# Side-chain changes in a nanobody designed against a Verrucomicrobiaceae nucleotidyltransferase

Target nucleotidyltransferase (possibly a single domain): MSKRELVALNRMAILALAARHGLEEVRLFGSAARGDEHEASDVDLFVKRKPGSDPWLLYDFGDAVKALLGCPVDVIPDAPLLRPTLRDDILKEAVPV

Starting nanobody, numbered sequentially like the target: QVQLVESGGGVVQTGDSLMLSCTVSGHTSRSRVYGWFRQTPRKQREFVAAIRALDGRTIYGNSVKGRFTVSRDNAKNMVYLRMNSLKPEDTAVYFCAVRPLSDSDVEPESDYKYWGQGTQVTVSS

Here is the predicted structure of the unmutated complex.
């Protein structure tokens, strides 16, 4: 099963976890989104933090999705400190969860 | 939960080099910023260096620029501080710490929630 398919099968659970952790606009990016992942590749998620939310909840979300999917997960927030070229690269390939 | 454990401290002479290591456990993420701070009994905790896990961008305190290098190994969940040209003024307990990536400056210690227990570095004249 591809990691993109794994994410799709768990879409509702991932979005519920995101909401509980003050996150929205969850997108899949990286090798899983492109379909060229290796077995050890992370599932890469790009998210927006709700205003006023605790930024530390991002890590709890990542841990919860890792436990749900049984594979490595990395969560990157859309934040102003993010380099614009990197942000643009993420958005080029990102797909909604 | 993130746990950090420093190692590599010791007693060295002025002019020596030393490398500190920080083992990071718990969920790892490229969206983290790792910082090194140091504390002497007489002073507030001082910012030493930080590295952004995502892109490796580094920031150094003025007192260590050109002498110290921060680095990380994502595969091993390790953060390093190589300290060259050590001076007695570098004597301190060194802490590694973690904060989330955000739009704030990385130097304020109040933005770092999880801290190691520290490792002592003593530089003899």
């Amino acid at each position: 099963m591809s990691k993109r398919e794994l994410v799709a099968l768990n879409r509702m659970a991932i979005l519920a976890l995101a909401a509980r952790h003050g996150l929205e606009e969850v997108r899949l990016f990286g090798s899983a989104a492109r379909g060229d992942e290796h077995e050890a590749s992370d599932v890469d998620l790009f998210v927006k933090r709700k205003p006023g939310s605790d930024p530390w909840l991002l890590y709890d979300f990542g841990d919860a999705v890792k436990a749900l999917l049984g594979c490595p997960v990395d969560v990157i927030p859309d934040a102003p400190l993010l380099r614009p070229t990197l942000r643009d690269d993420i958005l080029k390939e990102a797909v909604p969860v | 939960q993130v746990q950090l454990v420093e190692s590599g401290g010791g007693v060295v002479q002025t002019g020596d080099s030393l490398m500190l290591s920080c083992t990071v456990s718990g969920h790892t993420s490229r969206s983290r910023v790792y910082g090194w701070f140091r504390q002497t009994p007489r002073k507030q905790r001082e910012f030493v260096a930080a590295i952004r896990a995502l892109d490796g961008r580094t920031i150094y305190g003025n007192s260590v620029k050109g002498r110290f290098t921060v680095s990380r190994d994502n595969a091993k969940n390790m953060v390093y501080l190589r300290m060259n040209s050590l001076k007695p003024e570098d004597t301190a307990v060194y802490f590694c710490a973690v904060r989330p990536l955000s739009d704030s400056d990385v130097e304020p210690e109040s933005d770092y929630k999880y801290w190691g227990q520290g490792t002592q570095v003593t530089v003899s004249s």

All structures and binding outcomes described here came from computation, and none was measured.

## 1. Arg30Gln, Arg32Pro, Leu101Pro and Asp103Ser

In the starting nanobody's CDR1, Arg30 formed salt bridges with target Asp44 and Asp74, and Arg32 lay against target Tyr59. In CDR3, Leu101 and Asp103 met target Leu81 and Pro80, respectively. Changing all four reduced predicted binding and left no reliable pose. Lost charge pairing or the backbone constraints of proline could have been responsible.

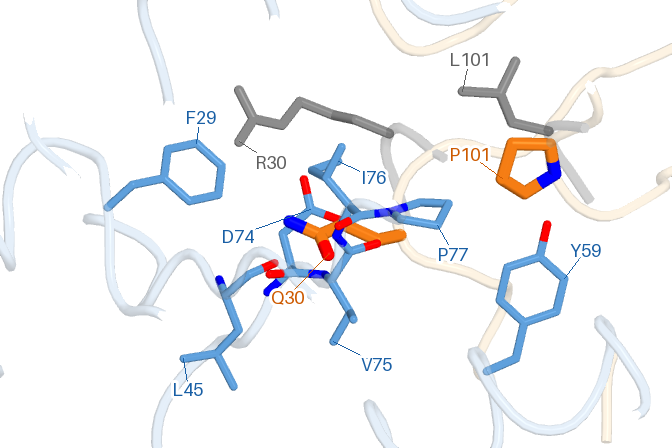
Arg30Gln and Leu101Pro overlaid on the parent's pose near target Asp74, Ile76 and Pro77, with old side chains gray, new ones orange and target residues blue. Only one of the repeated predictions is pictured each time, with dashes for its possible hydrogen bonds; some don't hold up in repeat predictions, and the text doesn't count them.

## 2. Ser31Trp

Binder Ser31 hydrogen-bonded to the backbone of target Val75 and rested on Ile76. The tryptophan variant ranked worse and could not be placed with confidence. A bulky indole probably could not fit where a small hydroxyl had reached the target's strand.

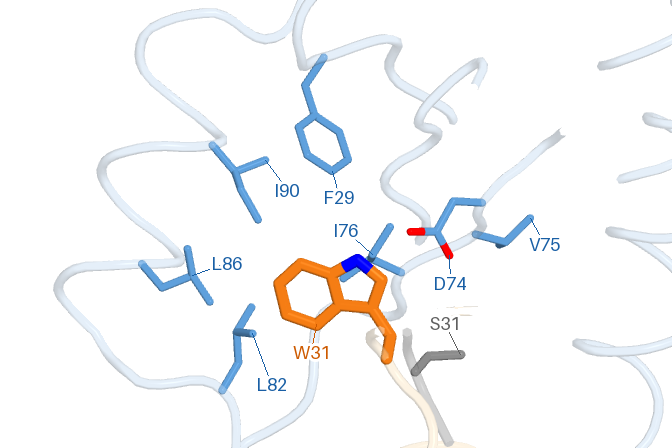
Ser31Trp beside target Asp74, Val75 and Ile76.

## 3. Arg57Ser, Ser102Val, Asp103Ser and Tyr114Glu

Binder Arg57, in CDR2, sat near the like-charged target Arg83. Binder Ser102 grazed target Leu81, Asp103 met target Pro80, and Tyr114 had no stable partner. Predicted binding was essentially unchanged, and the parent was retained. Val102 reached target Arg49 and Pro55, Ser103 only brushed Leu81, and Ser57 and Glu114 made no lasting contact. Either these positions mattered little or their effects cancelled.

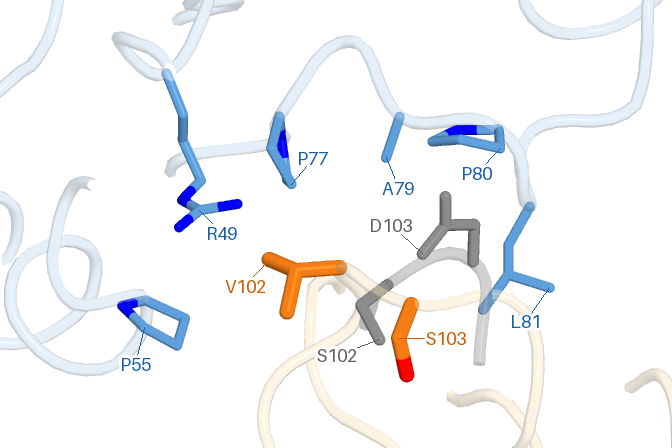
Ser102Val and Asp103Ser near target Arg49, Pro55, Pro80 and Leu81.

## 4. Arg32Leu and Lys113Phe

Binder Arg32 and Lys113 lay against target Tyr59 and Trp56, respectively. With both replaced, predicted affinity was lower and the pose uncertain. These aromatic rings may have suited long, flexible neighbours better than branched or rigid ones, although neither change was tested alone.

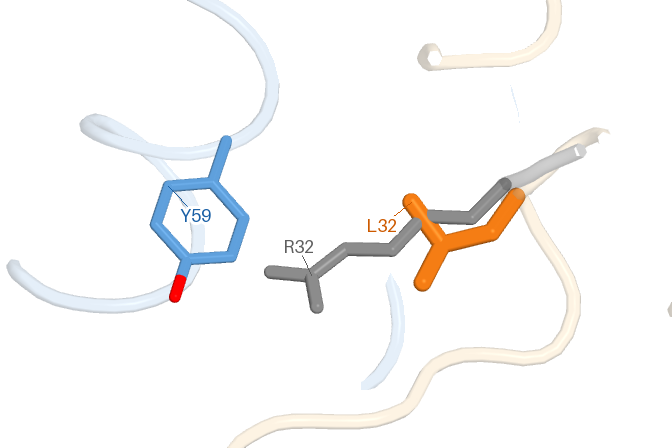
Arg32Leu beside target Tyr59.

## 5. Lys113Arg

This change kept the positive charge of binder Lys113, which rested on target Trp56. The modelled interaction got stronger, and the variant became the parent. Arg113 stayed on Trp56, while binder Arg99 lost its backbone hydrogen bond to target Tyr59. A flat guanidinium group can stack well on an indole, which may explain the gain.

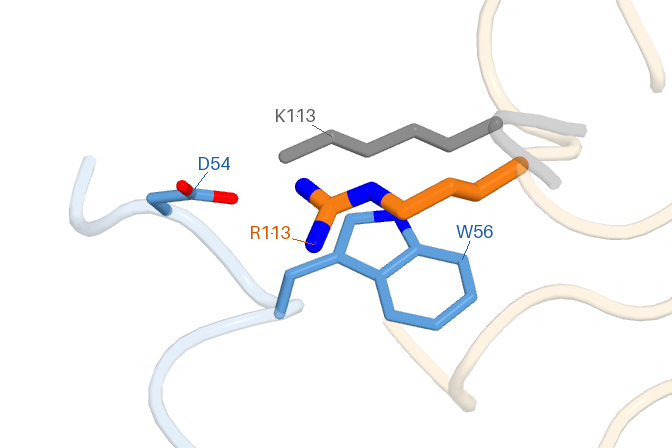
Lys113Arg with target Asp54 and Trp56.

## 6. Arg30Thr and Ser31Gly

Binder Arg30 paired with target Asp44 and Asp74, and Ser31 bonded to the backbone of target Val75. The variant ranked far worse, with no dependable pose. Threonine lacks the charge and glycine the hydroxyl, so CDR1 probably lost its hold on these strands.

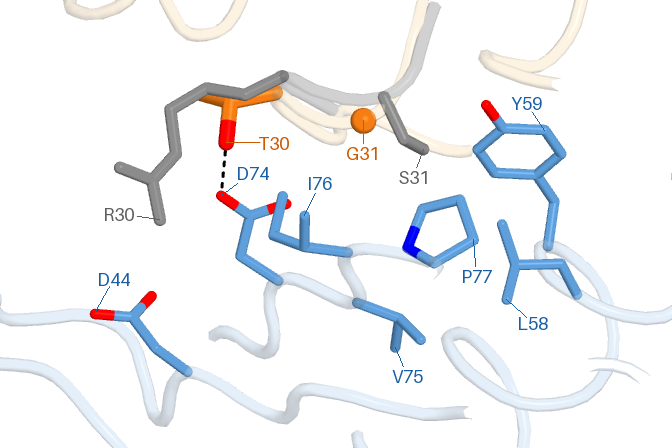
Arg30Thr and Ser31Gly near target Asp44, Asp74 and Val75.

## 7. Arg57Met

In the parent, binder Arg57 only skimmed target Leu81. Methionine left predicted affinity about the same and was not kept. It found no stable partner, consistent with a peripheral position.

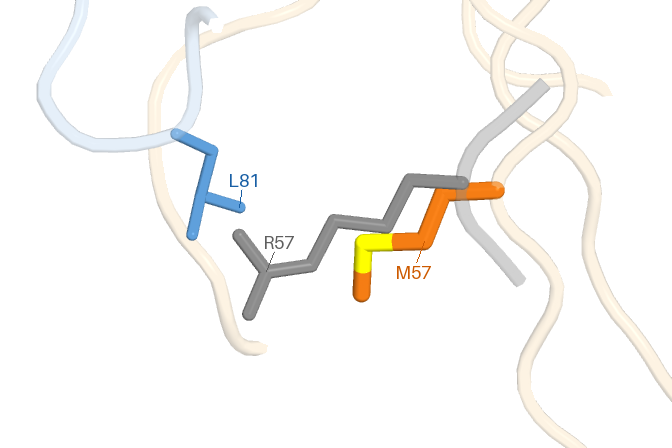
Arg57Met near target Leu81.

## 8. Pro100Thr and Ser102Gly

Binder Pro100 sat against target Pro55, Trp56 and Tyr59, and Ser102 also touched that proline. Predicted binding improved, and both changes were carried forward. Thr100 kept the same neighbours, while Gly102 formed a main-chain hydrogen bond with the backbone of target Leu81. Binder Ser31 gained hydrogen bonds to target Tyr59, and Val98 reached target Trp56. Together, the changes may have freed CDR3 to settle more closely.

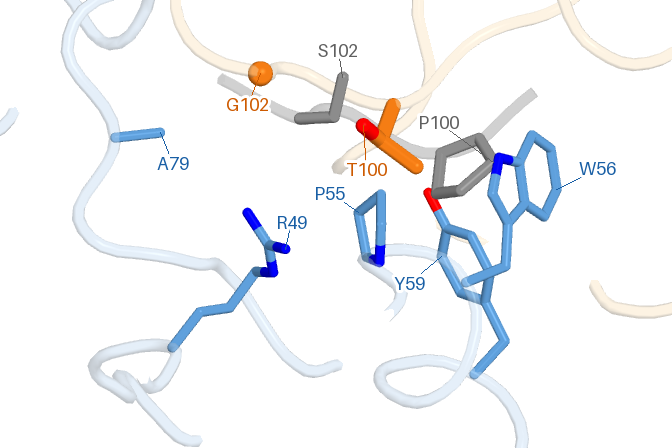
Pro100Thr and Ser102Gly near target Pro55, Trp56 and Tyr59.

## 9. Thr100Ile and Arg113Ser

Binder Thr100 contacted target Pro55, Trp56 and Tyr59, while Arg113 covered Trp56 and now also formed a salt bridge with target Asp54. Predicted affinity was much lower, and no convincing pose emerged. Serine could supply neither arginine's reach nor its charge, and the larger isoleucine may have added crowding.

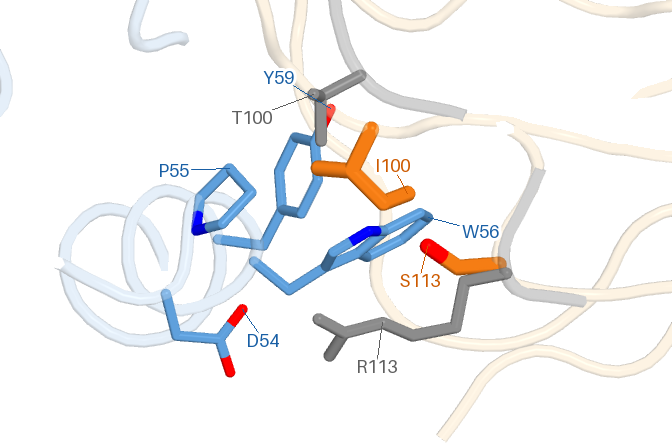
Thr100Ile and Arg113Ser overlaid on the parent's pose near target Asp54, Pro55 and Trp56.

## 10. Ser31Met, Asp55Tyr, Val98Gly and Asp103Phe

Binder Ser31 hydrogen-bonded to target Tyr59 and Val75. Binder Asp55, Val98 and Asp103 touched target Arg83 (lightly), Trp56 and Pro80, respectively. The modelled interaction got much weaker, and the pose was unresolved. Enlarging Ser31 was a plausible cause, given the tryptophan result, but the other changes may have contributed.

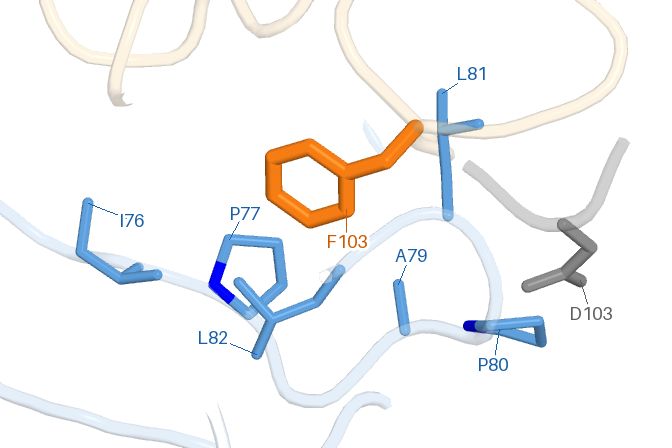
Asp103Phe overlaid on the parent's pose near target Pro80 and Leu81.

## 11. His27Tyr, Ser29Leu, Ser31Gly and Arg113Glu

Binder His27 brushed target Tyr59 and Asp63, and Ser29 hydrogen-bonded to target Asp74. Ser31 bonded to target Tyr59 and Val75, and Arg113 engaged target Asp54 and Trp56. Predicted binding was greatly reduced, with no trustworthy placement. The variant lacked both serine hydroxyls and probably set a negative charge beside target Asp54, any of which could have been costly.

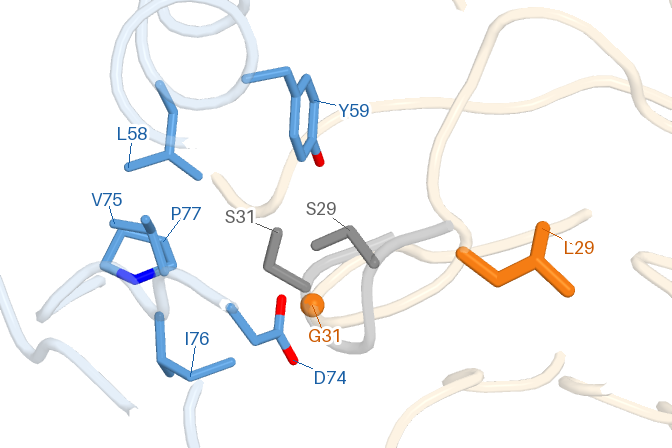
Ser29Leu and Ser31Gly overlaid on the parent's pose near target Tyr59, Asp74 and Val75.

## 12. Leu101Ile

Binder Leu101 nestled against target Pro77 and Leu81. Its isomer ranked worse. Ile101 kept the same partners, so the contacts did not explain the loss, though branching nearer the backbone may have fitted less well.

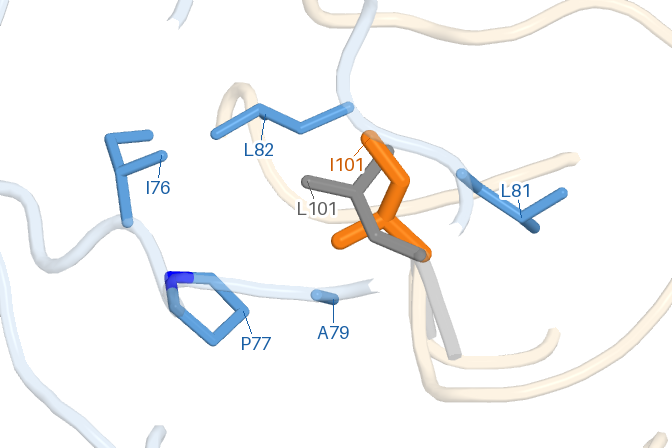
Leu101Ile beside target Pro77 and Leu81.

## 13. Leu54Ile

Binder Leu54, in CDR2, lay on a hydrophobic patch formed by target Ile76 and Leu86. Predicted affinity was higher with isoleucine, which was adopted. The partners were again the same, suggesting a subtle difference in shape. The same exchange thus had opposite effects at two sites.

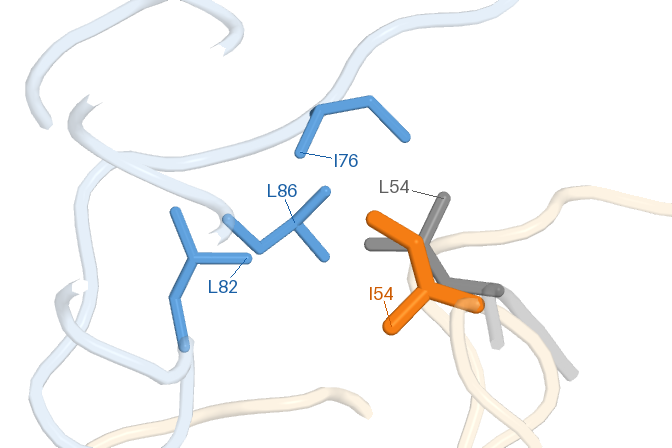
Leu54Ile beside target Ile76 and Leu86.

## 14. Arg32Met, Arg52Ile, Ser110Glu and Tyr114Ile

Binder Arg32 rested on target Tyr59 and Tyr114 on target Trp56. Arg52 grazed target Leu81, and Ser110 had no stable partner. The variant ranked better and became the parent. Met32 and Ile114 preserved the packing, whereas Ile52 and Glu110 made no persistent contact. Target Tyr59 exchanged its contacts with binder Ser29 and Ser31 for backbone hydrogen bonds from Val2 and His27. This rearrangement may have helped, but no single change could be credited.

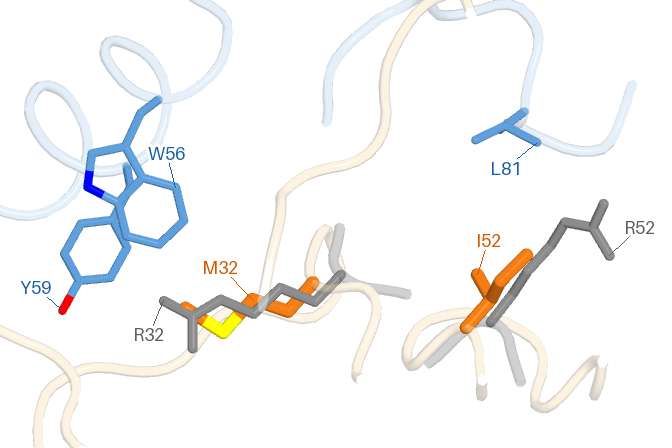
Arg32Met and Arg52Ile with target Trp56, Tyr59 and Leu81.

## 15. Thr100Pro and Gly102Phe

Binder Thr100 now hydrogen-bonded to the backbone of target Pro55 and touched Trp56 and Leu58, while Gly102 skimmed target Ala79, Pro80 and Leu81. Predicted binding hardly moved, so the parent stayed. Pro100 regained its original contacts and Phe102 met target Pro55. Binder Val2 left the interface as CDR1 gained contacts with target Tyr59 and Asp63, perhaps an even trade.

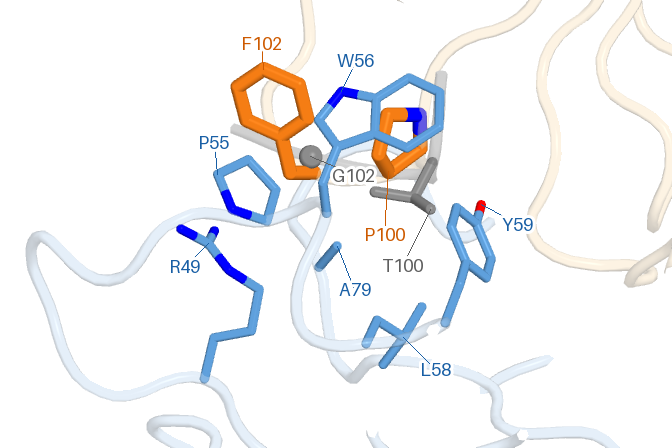
Thr100Pro and Gly102Phe near target Pro55, Trp56 and Tyr59.

## 16. Ile54Lys and Arg113Met

Binder Ile54 covered target Ile76 and Leu86, and Arg113 engaged target Asp54 and Trp56. The modelled interaction became far weaker. Both new residues kept the packing partners, but the salt bridge disappeared and binder Val98 left target Trp56. The lost charge pair and a charged lysine on a hydrophobic patch were both plausible causes.

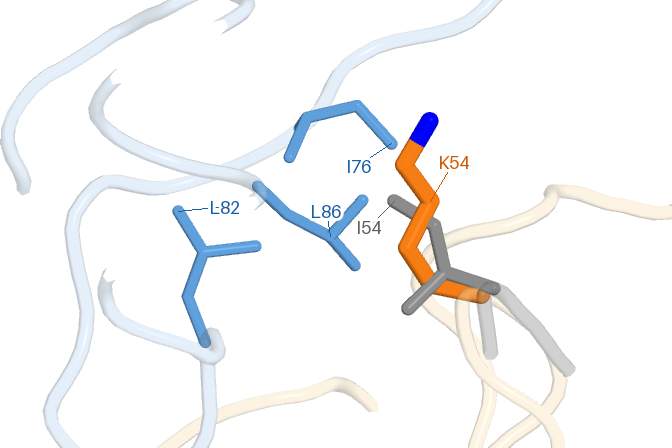
Ile54Lys beside target Ile76 and Leu86.

## 17. Gly102Arg

Binder Gly102 made only glancing contact with the target's Ala79–Leu81 loop. Arginine ranked about level with the parent and was not adopted. It touched target Pro55 and bonded backbone to backbone with Leu81, but approached the like-charged Arg49. Binder Val2 and His27 also lost their backbone bonds to target Tyr59, so gains and losses may have balanced.

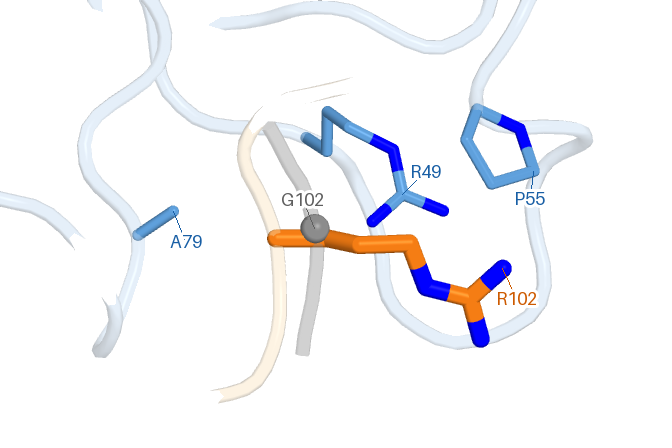
Gly102Arg near target Arg49 and Pro55.

## 18. Asp103Phe

In this parent, binder Asp103 formed a salt bridge with target Arg49. Predicted affinity was practically unchanged with phenylalanine, and the aspartate was kept. Phe103 lay on target Pro55, and target Tyr59 shifted from binder Val2 and His27 back to Ser29 and Ser31. The salt bridge therefore appeared dispensable.

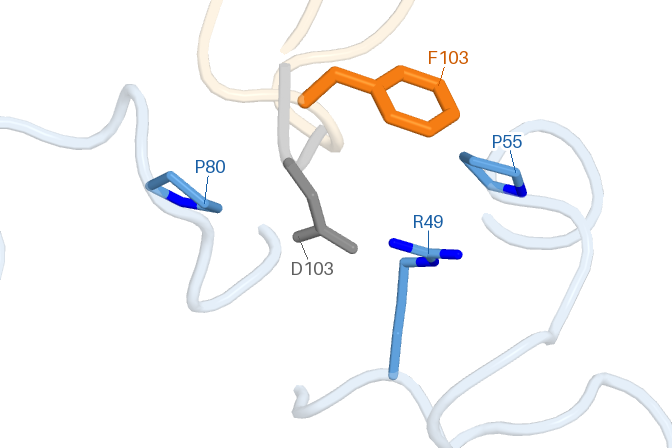
Asp103Phe near target Arg49, Pro55 and Pro80.

## The final design and what the predictions favor

The best design carried Arg32Met, Arg52Ile, Leu54Ile, Pro100Thr, Ser102Gly, Ser110Glu, Lys113Arg and Tyr114Ile. It ranked far better than the starting nanobody, and its interface was predicted with confidence.

Final sequence: QVQLVESGGGVVQTGDSLMLSCTVSGHTSRSMVYGWFRQTPRKQREFVAAIIAIDGRTIYGNSVKGRFTVSRDNAKNMVYLRMNSLKPEDTAVYFCAVRTLGDSDVEPEEDYRIWGQGTQVTVSS

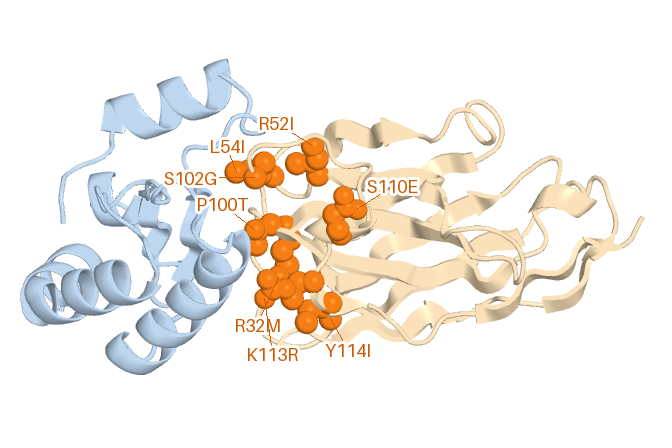
The final complex, with the target pale blue, the binder pale orange and side chains that differ from the start as orange spheres.

On the target's strands, the predictions favored keeping the polar CDR1 residues: Arg30 against target Asp44 and Asp74, Ser29 against Asp74, and the small Ser31 against the Val75 backbone. Every variant that altered these serines or the arginine ranked worse, although only Ser31Trp was tested alone.

Around target Trp56 and Asp54, they favored arginine at binder position 113, which offered both packing and a salt bridge. Variants with neutral or acidic residues there all ranked worse, always alongside other changes. Binder Val98, Thr100 and Ile114 also surrounded Trp56, while target Tyr59 accepted a long, flexible arginine or methionine at binder position 32.

The hydrophobic patches favored particular aliphatic shapes: isoleucine at binder position 54 against target Ile76 and Leu86, and leucine at 101 against target Pro77 and Leu81. Binder positions 57, 102 and 103 tolerated varied side chains. The predictions argued against bulk at position 31, isoleucine at 101 and, less certainly, a charge at 54 or the loss of either arginine at 30 and 113.